# Shaping a minibinder against an Omnitrophota cytoplasmic protein

The target is a cytoplasmic protein, or possibly one domain of it, from an unclassified Candidatus Omnitrophota bacterium.

Target sequence: MVIGTLQLELRFHKPRSLKEKRVLLKSLTARIRKQFNVSIAELDGMDVWQRSRVAIAAVGRGRSSVNRNLDYVLDFIHEERQIEITKQQMELL

Starting design, a helical minibinder of 78 residues: NKLKETLEFIKILLENMKKQFKDDPDDEKDFEKFKKNAKEAFKDVKKDKPSKEMKKFIKEMEKLFDKVEKEIKKIKKQ

Backbone model:
Amino acid sequence: MVIGTLQLELRFHKPRSLKEKRVLLKSLTARIRKQFNVSIAELDGMDVWQRSRVAIAAVGRGRSSVNRNLDYVLDFIHEERQIEITKQQMELL
Amino acid sequence: NKLKETLEFIKILLENMKKQFKDDPDDEKDFEKFKKNAKEAFKDVKKDKPSKEMKKFIKEMEKLFDKVEKEIKKIKKQ
């Protein structure tokens, strides 16, 4: 059994209101949960439209599959033009 | 120590995820799929003489999953 955790700090460039950021982030996190076998949630920045801190967890049988799933999540977020990853920290247990 | 830190991270994550769920049937289905996959991994560990710490971790994780599932179903009925 392998447990992977990923913490991300995100900067948002296009939203101009807290409502716009929340719509963007809800859409992103819902798509990630649907496409990848991970859990994801915002941990900090809920009241700020310029940034967010998000947490991601994956559980699997092997290190390579867990690492691959977390890398896929990173790639998915990287393709979102409105979002910049400013910090990332990944741990595998 | 690492298992305890990981459990606390996952607890906080799932509490925040639960608060961020909307009334969307896909959200519950996606959580159920995540939970099922994790429980299959737990099952494999249980077969292989897990440590006392790992047994406690799995028990707490299963308890957490059950709690979150019940609360998600409750939100959807409201």

Nothing here comes from a binding experiment; every structure and outcome is a computed prediction.

Helix 1 of the binder lies across the target's strands, with F9 on target T5, Q7 and A55, and L13 on target residues 39–41 and 55–57. Helix 2 runs from target R33 and K34 past V59 to M1, which helix 3 also touches. Residues belong to the binder unless marked as the target's. Each variant is built on the best design so far, called the template.

## The polar rim and the strand face

Problem: N16 rests on target L43, Q20 hydrogen-bonds to the backbone of target E42, and D30 lies against target R33 and K34. Do N to A at position 16, Q to E at 20 and D to N at 30 hurt or help binding?

Solution: They are predicted to help, and this variant becomes the template. E20 keeps the backbone bond and adds a salt bridge to target R33. N30 hydrogen-bonds to the backbone of target R33 and V38, while A16 makes little contact. Better polar pairing probably contributes, though no change is isolated.

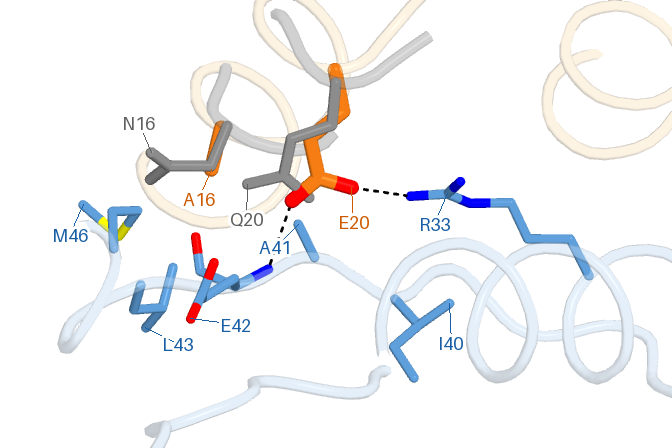
Q to E at 20 and N to A at 16 near target R33, E42 and L43, with old side chains gray, new ones orange and target residues blue. Throughout, dashed lines are the polar contacts of just the one model drawn; some don't hold up in repeat predictions, and the text doesn't count them.

Problem: I12 touches target L43, and A41 touches target M1. Do I to E at position 12 and A to G at 41 bring stronger binding?

Solution: No; predicted binding about matches the template, which stays. E12 keeps target L43 and forms a salt bridge with target R53, while G41 only grazes target M1. A new salt bridge need not mean a net gain.

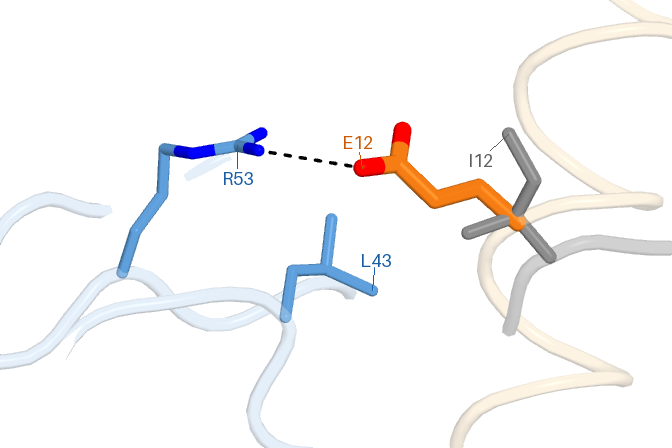
I to E at 12, beside target L43 and R53.

Problem: F9 covers target T5, Q7 and A55, I12 meets target L43, and D44 pairs with target R61. Do F to T at position 9, I to R at 12 and D to Q at 44 impair binding?

Solution: Yes, predicted binding is impaired. T9 hydrogen-bonds to target Q7 but leaves target A55, R12 brings positive charge near target R53, and Q44 loses the salt bridge. Reduced packing and poorer charge matching could both matter.

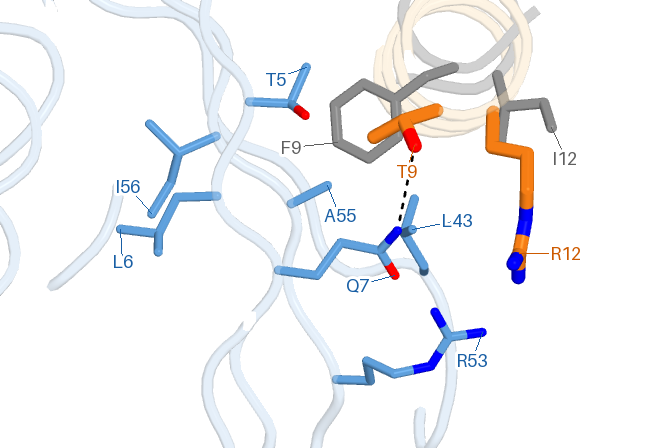
F to T at 9 and I to R at 12, with target T5, Q7, L43, R53 and A55.

Problem: L13 sits among target S39, I40 and A55 to A57, and N30 bonds to the target backbone. Are L to M at position 13 and N to H at 30 likely to be harmful?

Solution: Yes, likely very harmful, according to the prediction. M13 loses target I40, and H30 lies against target R33 and K34 without the backbone bonds. A ring probably cannot reproduce the amide's bonding geometry.

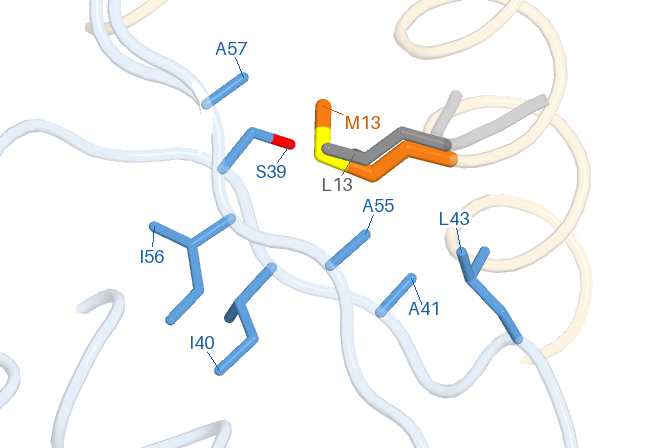
L to M at 13, among target S39, I40, A55 and A57.

Problem: F42 touches target M1, and F57 touches target M1 and I3. Compared with the template, does binding improve with F to Y at position 42 and F to L at 57?

Solution: No, predicted binding declines sharply. Both new residues keep the same partners, so the contacts explain little. An added hydroxyl or a smaller side chain may disturb packing between the binder's helices.

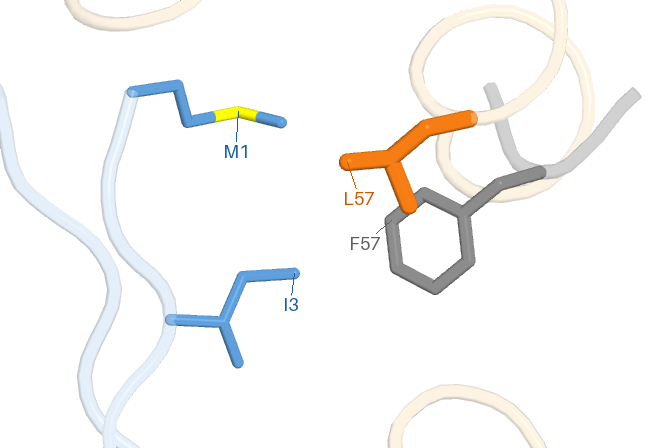
F to L at 57, beside target M1 and I3.

## Helix 1 and its neighbours

Problem: L13 spans the target's strands, M17 grazes target R33 and residues 39–41, and K33 meets target N37. Do L to V at position 13, M to V at 17 and K to E at 33 hurt or help?

Solution: They hurt the predicted binding badly. V13 no longer reaches target I56 or A57, V17 and E33 make only faint contact, and E20 loses its backbone bond. Valine is shorter and favors helices less, so it may seat helix 1 poorly.

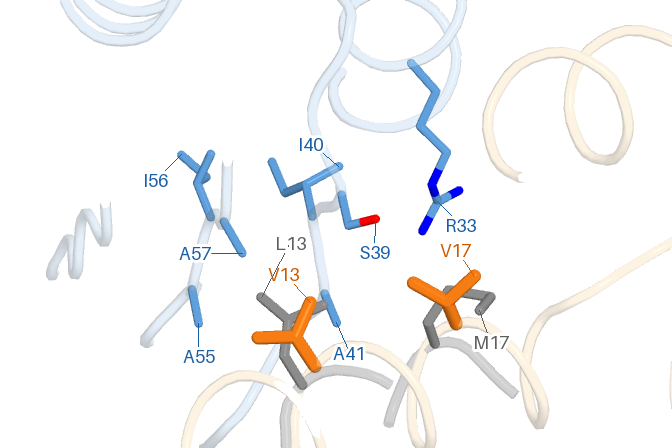
L to V at 13 and M to V at 17, with target R33, S39, I40 and A55 to A57.

Problem: A16 is barely in contact, E20 links target R33 and E42, and M54 touches target M1. Do A to I at position 16, E to K at 20 and M to L at 54 strengthen binding?

Solution: No, predicted binding weakens greatly, and the model cannot place the binder reliably. Lysine would put a positive charge beside target R33, a plausible but unisolated cause.

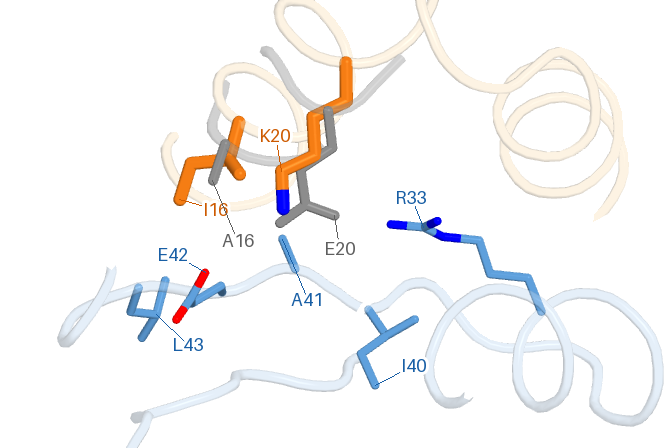
E to K at 20 and A to I at 16, near target R33, E42 and L43.

Problem: F9 lies on the target's strands, K33 on target N37 and D44 on target R61. Do F to K at position 9, K to E at 33 and D to V at 44 impair binding?

Solution: Yes, severely, in the prediction. K9 pairs with target E91 but gives up target Q7 and A55, while E33 and V44 have no lasting partner. An exposed salt bridge seems a poor exchange for aromatic packing.

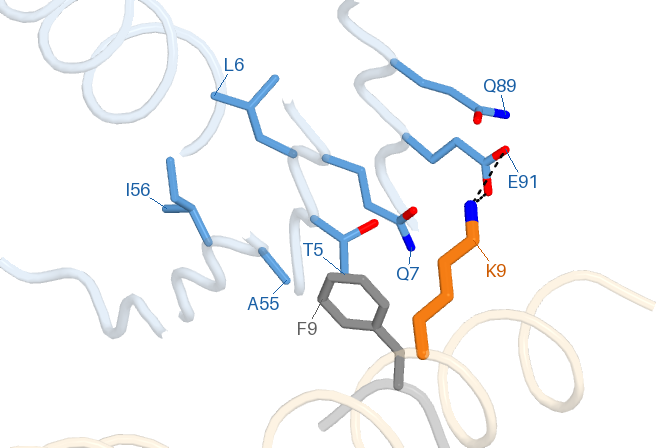
F to K at 9, with target T5, Q7, A55 and E91.

Problem: L14 brushes target S39, E20 pairs with target R33, and A41 meets target M1. Are L to A at position 14, E to A at 20 and A to L at 41 likely to be harmful?

Solution: Yes, the predicted harm is large, and no dependable binding position emerges. Alanine cannot make the polar links of E20, though a hollowed binder core at 14 or crowding at 41 could also be responsible.

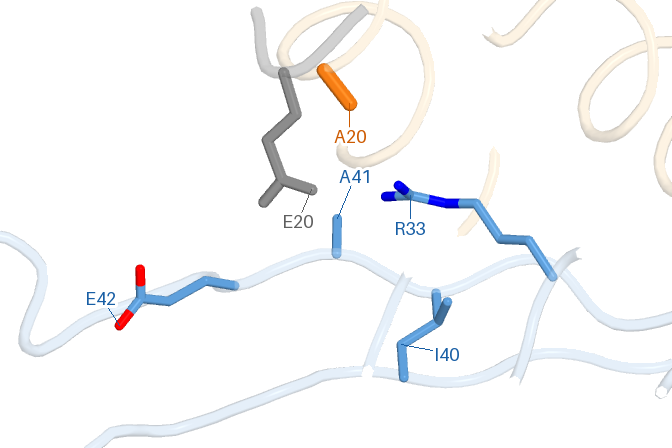
E to A at 20, laid onto the template's pose, near target R33, A41 and E42.

Problem: E20 bridges target R33 and E42, N37 grazes target N37 and V59, and D44 pairs with target R61. Does binding improve on the template with E to R at position 20, N to Q at 37 and D to E at 44?

Solution: No, predicted binding declines. R20 forms a salt bridge with target E42 but loses the earlier links, Q37 hydrogen-bonds to target N37, and E44 scarcely reaches target R61. The new pairings apparently do not repay those lost.

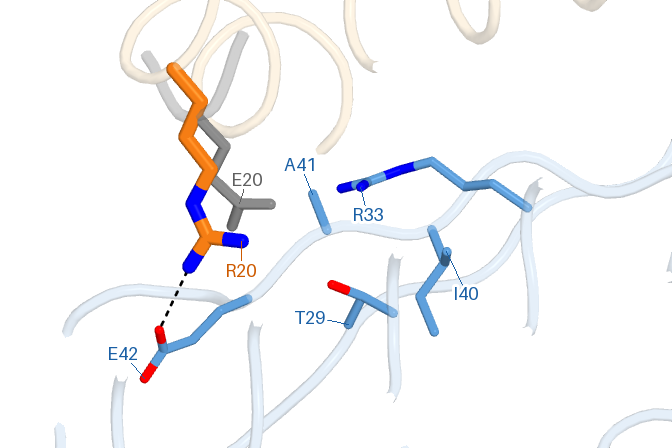
E to R at 20, with target R33 and E42.

Problem: E20 holds target R33, K22 skims target K26, and V45 touches target M1. Do E to L at position 20, K to I at 22 and V to M at 45 hurt or help?

Solution: They are predicted to hurt greatly, leaving the binder's placement uncertain. Leucine offers neither charge nor side-chain hydrogen bonds, which fits a need for glutamate here without proving it.

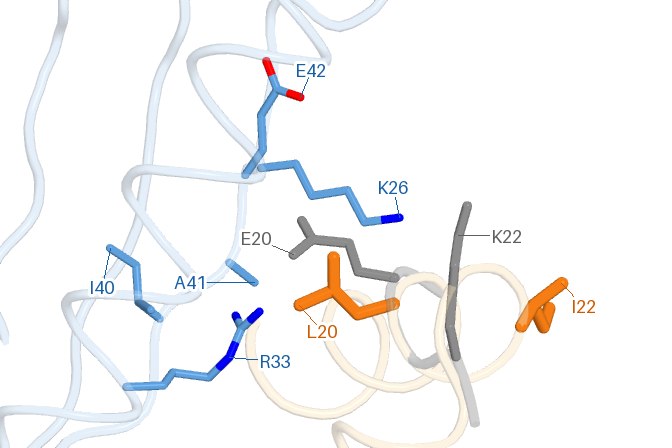
E to L at 20 and K to I at 22, near target K26, R33 and E42.

## Helix 2 and the target's chain ends

Problem: D26 grazes target K34, D27 forms a salt bridge with target R33, and A38 touches target V59. Do D to N at position 26, D to V at 27 and A to V at 38 bring stronger binding?

Solution: Yes, stronger binding is predicted, and this becomes the template. V27 lies against target R33, V38 stays on target V59, and N26 has no stable partner. Elsewhere, K19 pairs with target D44. Added nonpolar surface may outweigh the lost salt bridge, but the credit cannot be divided.

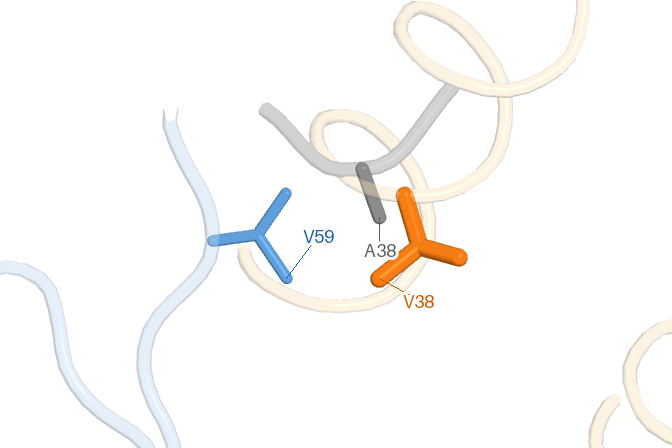
A to V at 38, against target V59.

Problem: L3 touches target L93, F9 now covers target T5, A55 and I56, and V45 meets target M1. Do L to S at position 3, F to P at 9 and V to F at 45 impair binding?

Solution: Yes, predicted binding is heavily impaired. S3 loses contact and P9 keeps only target T5, while F45 still meets target M1. Proline also lacks the backbone hydrogen a helix needs, so it probably distorts helix 1.

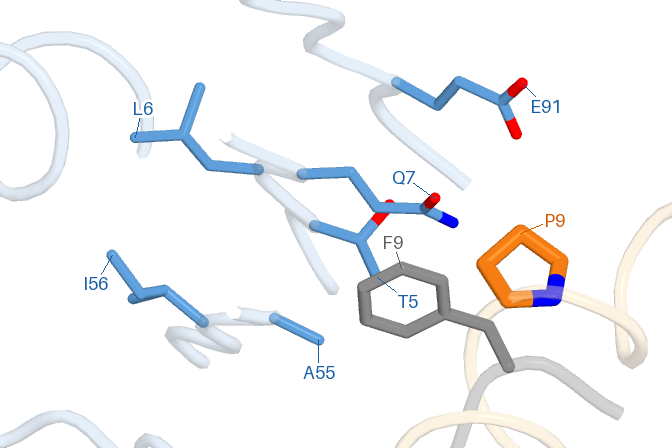
F to P at 9, with target T5, A55 and I56.

Problem: K2 lies on target L93, L13 on the target's strands and A41 on target M1. Are K to E at position 2, L to A at 13 and A to I at 41 likely to be harmful?

Solution: Yes, likely very harmful; the prediction finds no trustworthy arrangement. Alanine probably leaves a hollow at the center of the interface, and isoleucine may crowd position 41.

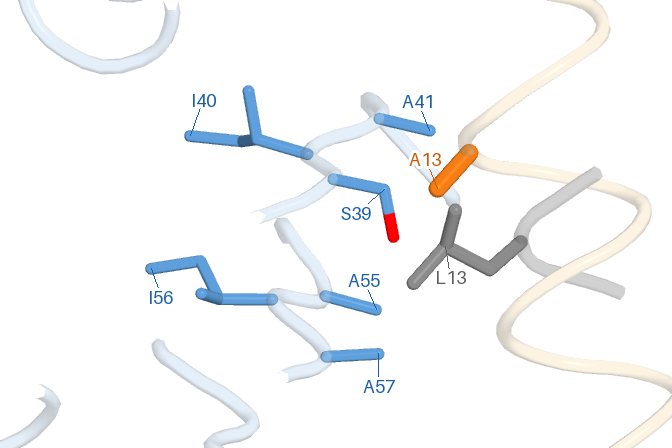
L to A at 13, among target S39, I40 and A55 to A57.

Problem: A41 touches target M1, while K74 has no regular target contact. Does binding improve on the template with A to G at position 41 and K to E at 74?

Solution: Yes, predicted binding improves, and this becomes the template. G41 hardly touches target M1 and E74 stays clear, but L13 picks up target I40 and A41 while leaving I56, and N26 reaches target R33. The binder may settle differently. Glycine brought no net gain alongside E12, however, so the cause remains open.

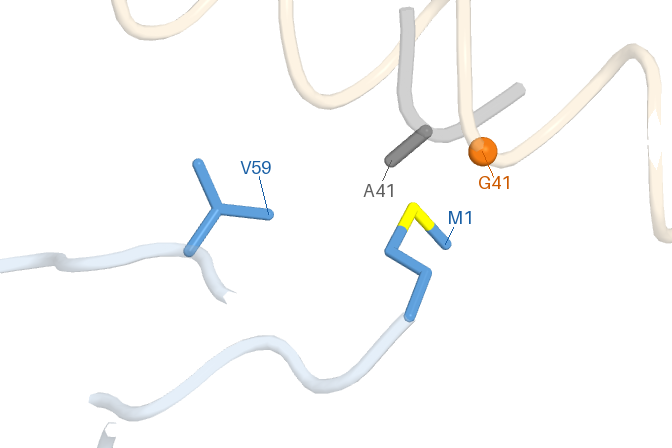
A to G at 41, near target M1 and V59.

## The edges of the interface

Problem: D24 now touches target A30 and pairs with target R33, F31 makes no lasting target contact, and F57 lies on target I3 and L93. Do D to S at position 24, F to L at 31 and F to M at 57 hurt or help?

Solution: They hurt predicted binding. S24 only skims target K26, L31 stays away, and M57 keeps both partners. The lost salt bridge is one candidate, and looser packing within the binder is another.

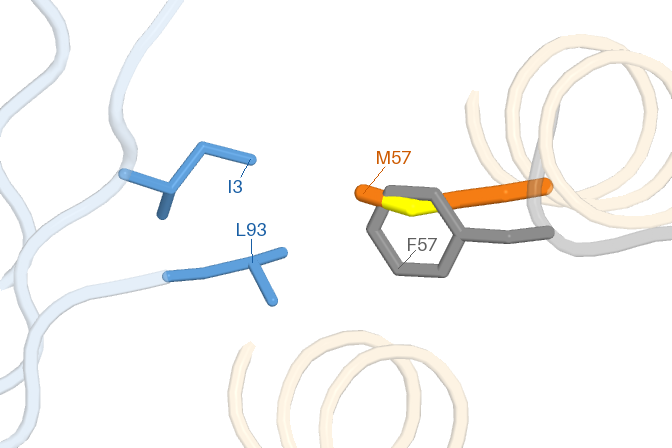
F to M at 57, beside target I3 and L93.

Problem: I12 now barely meets target L43, and N26 rests on target R33. Do I to E at position 12 and N to D at 26 strengthen binding?

Solution: No, predicted binding weakens. E12 again touches target L43 and pairs with target R53, while D26 leaves target R33 and only grazes K34. That lost contact may matter, or E12 may carry a cost that glycine masked earlier.

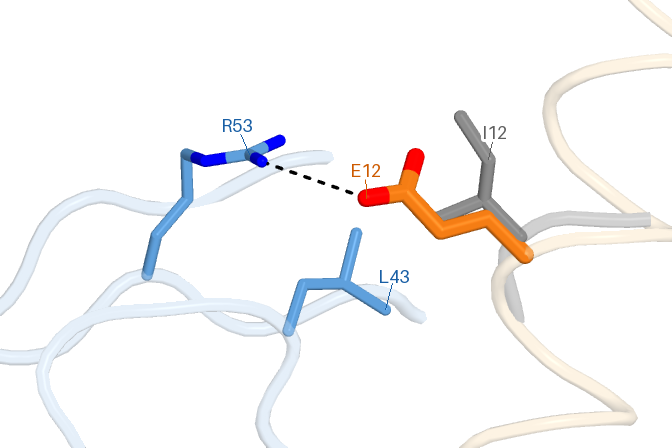
I to E at 12, with target L43 and R53.

Problem: N30 bonds to the backbone of target R33 and V38, F34 covers target A57 and V59, and F57 covers target I3 and L93. Do N to T at position 30, F to I at 34 and F to L at 57 impair binding?

Solution: Yes, predicted binding is greatly impaired, with no reliable placement. Threonine is probably too short for both backbone bonds, and two large rings are lost at the same time.

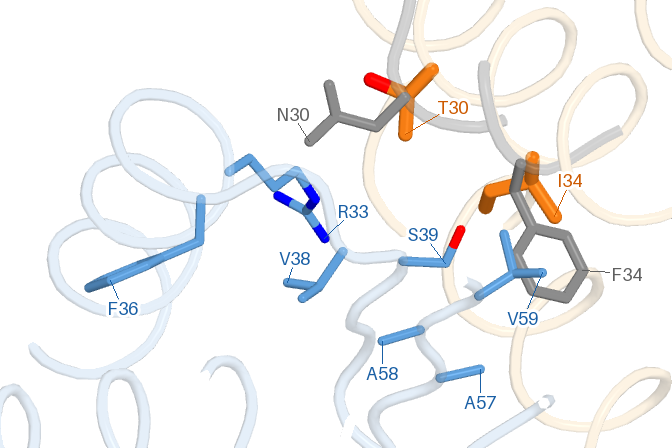
N to T at 30 and F to I at 34, laid onto the template's pose, near target R33, V38, A57 and V59.

## What the target asks of a binder

The best design is the template that gained G41 and E74, and it also carries A16, E20, N26, V27, N30 and V38. Its interface is modelled with confidence, and its predicted binding is far better than that of the start.

Final sequence: NKLKETLEFIKILLEAMKKEFKDDPNVEKNFEKFKKNVKEGFKDVKKDKPSKEMKKFIKEMEKLFDKVEKEIKEIKKQ

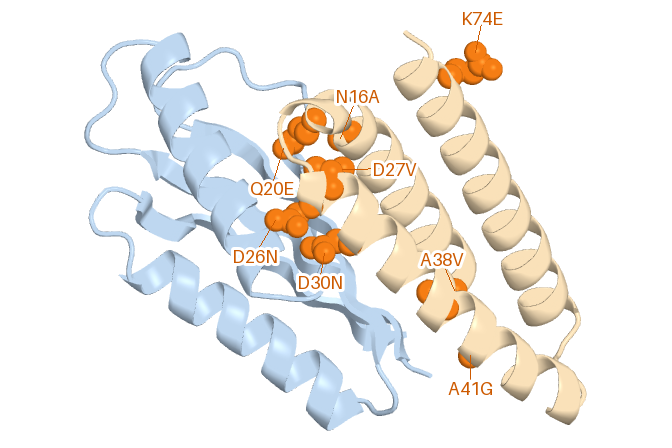
The final complex, with the target pale blue, the binder pale orange and side chains that differ from the start as orange spheres.

Every variant combines changes, so these preferences are inferences. The predictions favor a nonpolar center on the target's strands, with leucine at 13 and phenylalanine at 9 and 34. Around it, valine at 38 covers target V59, F42 meets target M1, and F57 covers target I3 and L93.

Around target R33, they favor glutamate at 20 and aspartate at 24 for salt bridges, asparagine at 26 and valine at 27 for packing, and asparagine at 30 for hydrogen bonds to the target backbone. Position 41 appears to suit a very small residue.

They disfavor replacing L13 or the interface phenylalanines, putting proline in helix 1, adding bulk at 41, and removing or reversing the charge at 20. Extra salt bridges to target R53 or E91 bring no predicted gain in these variants, so preserving the central packing comes first.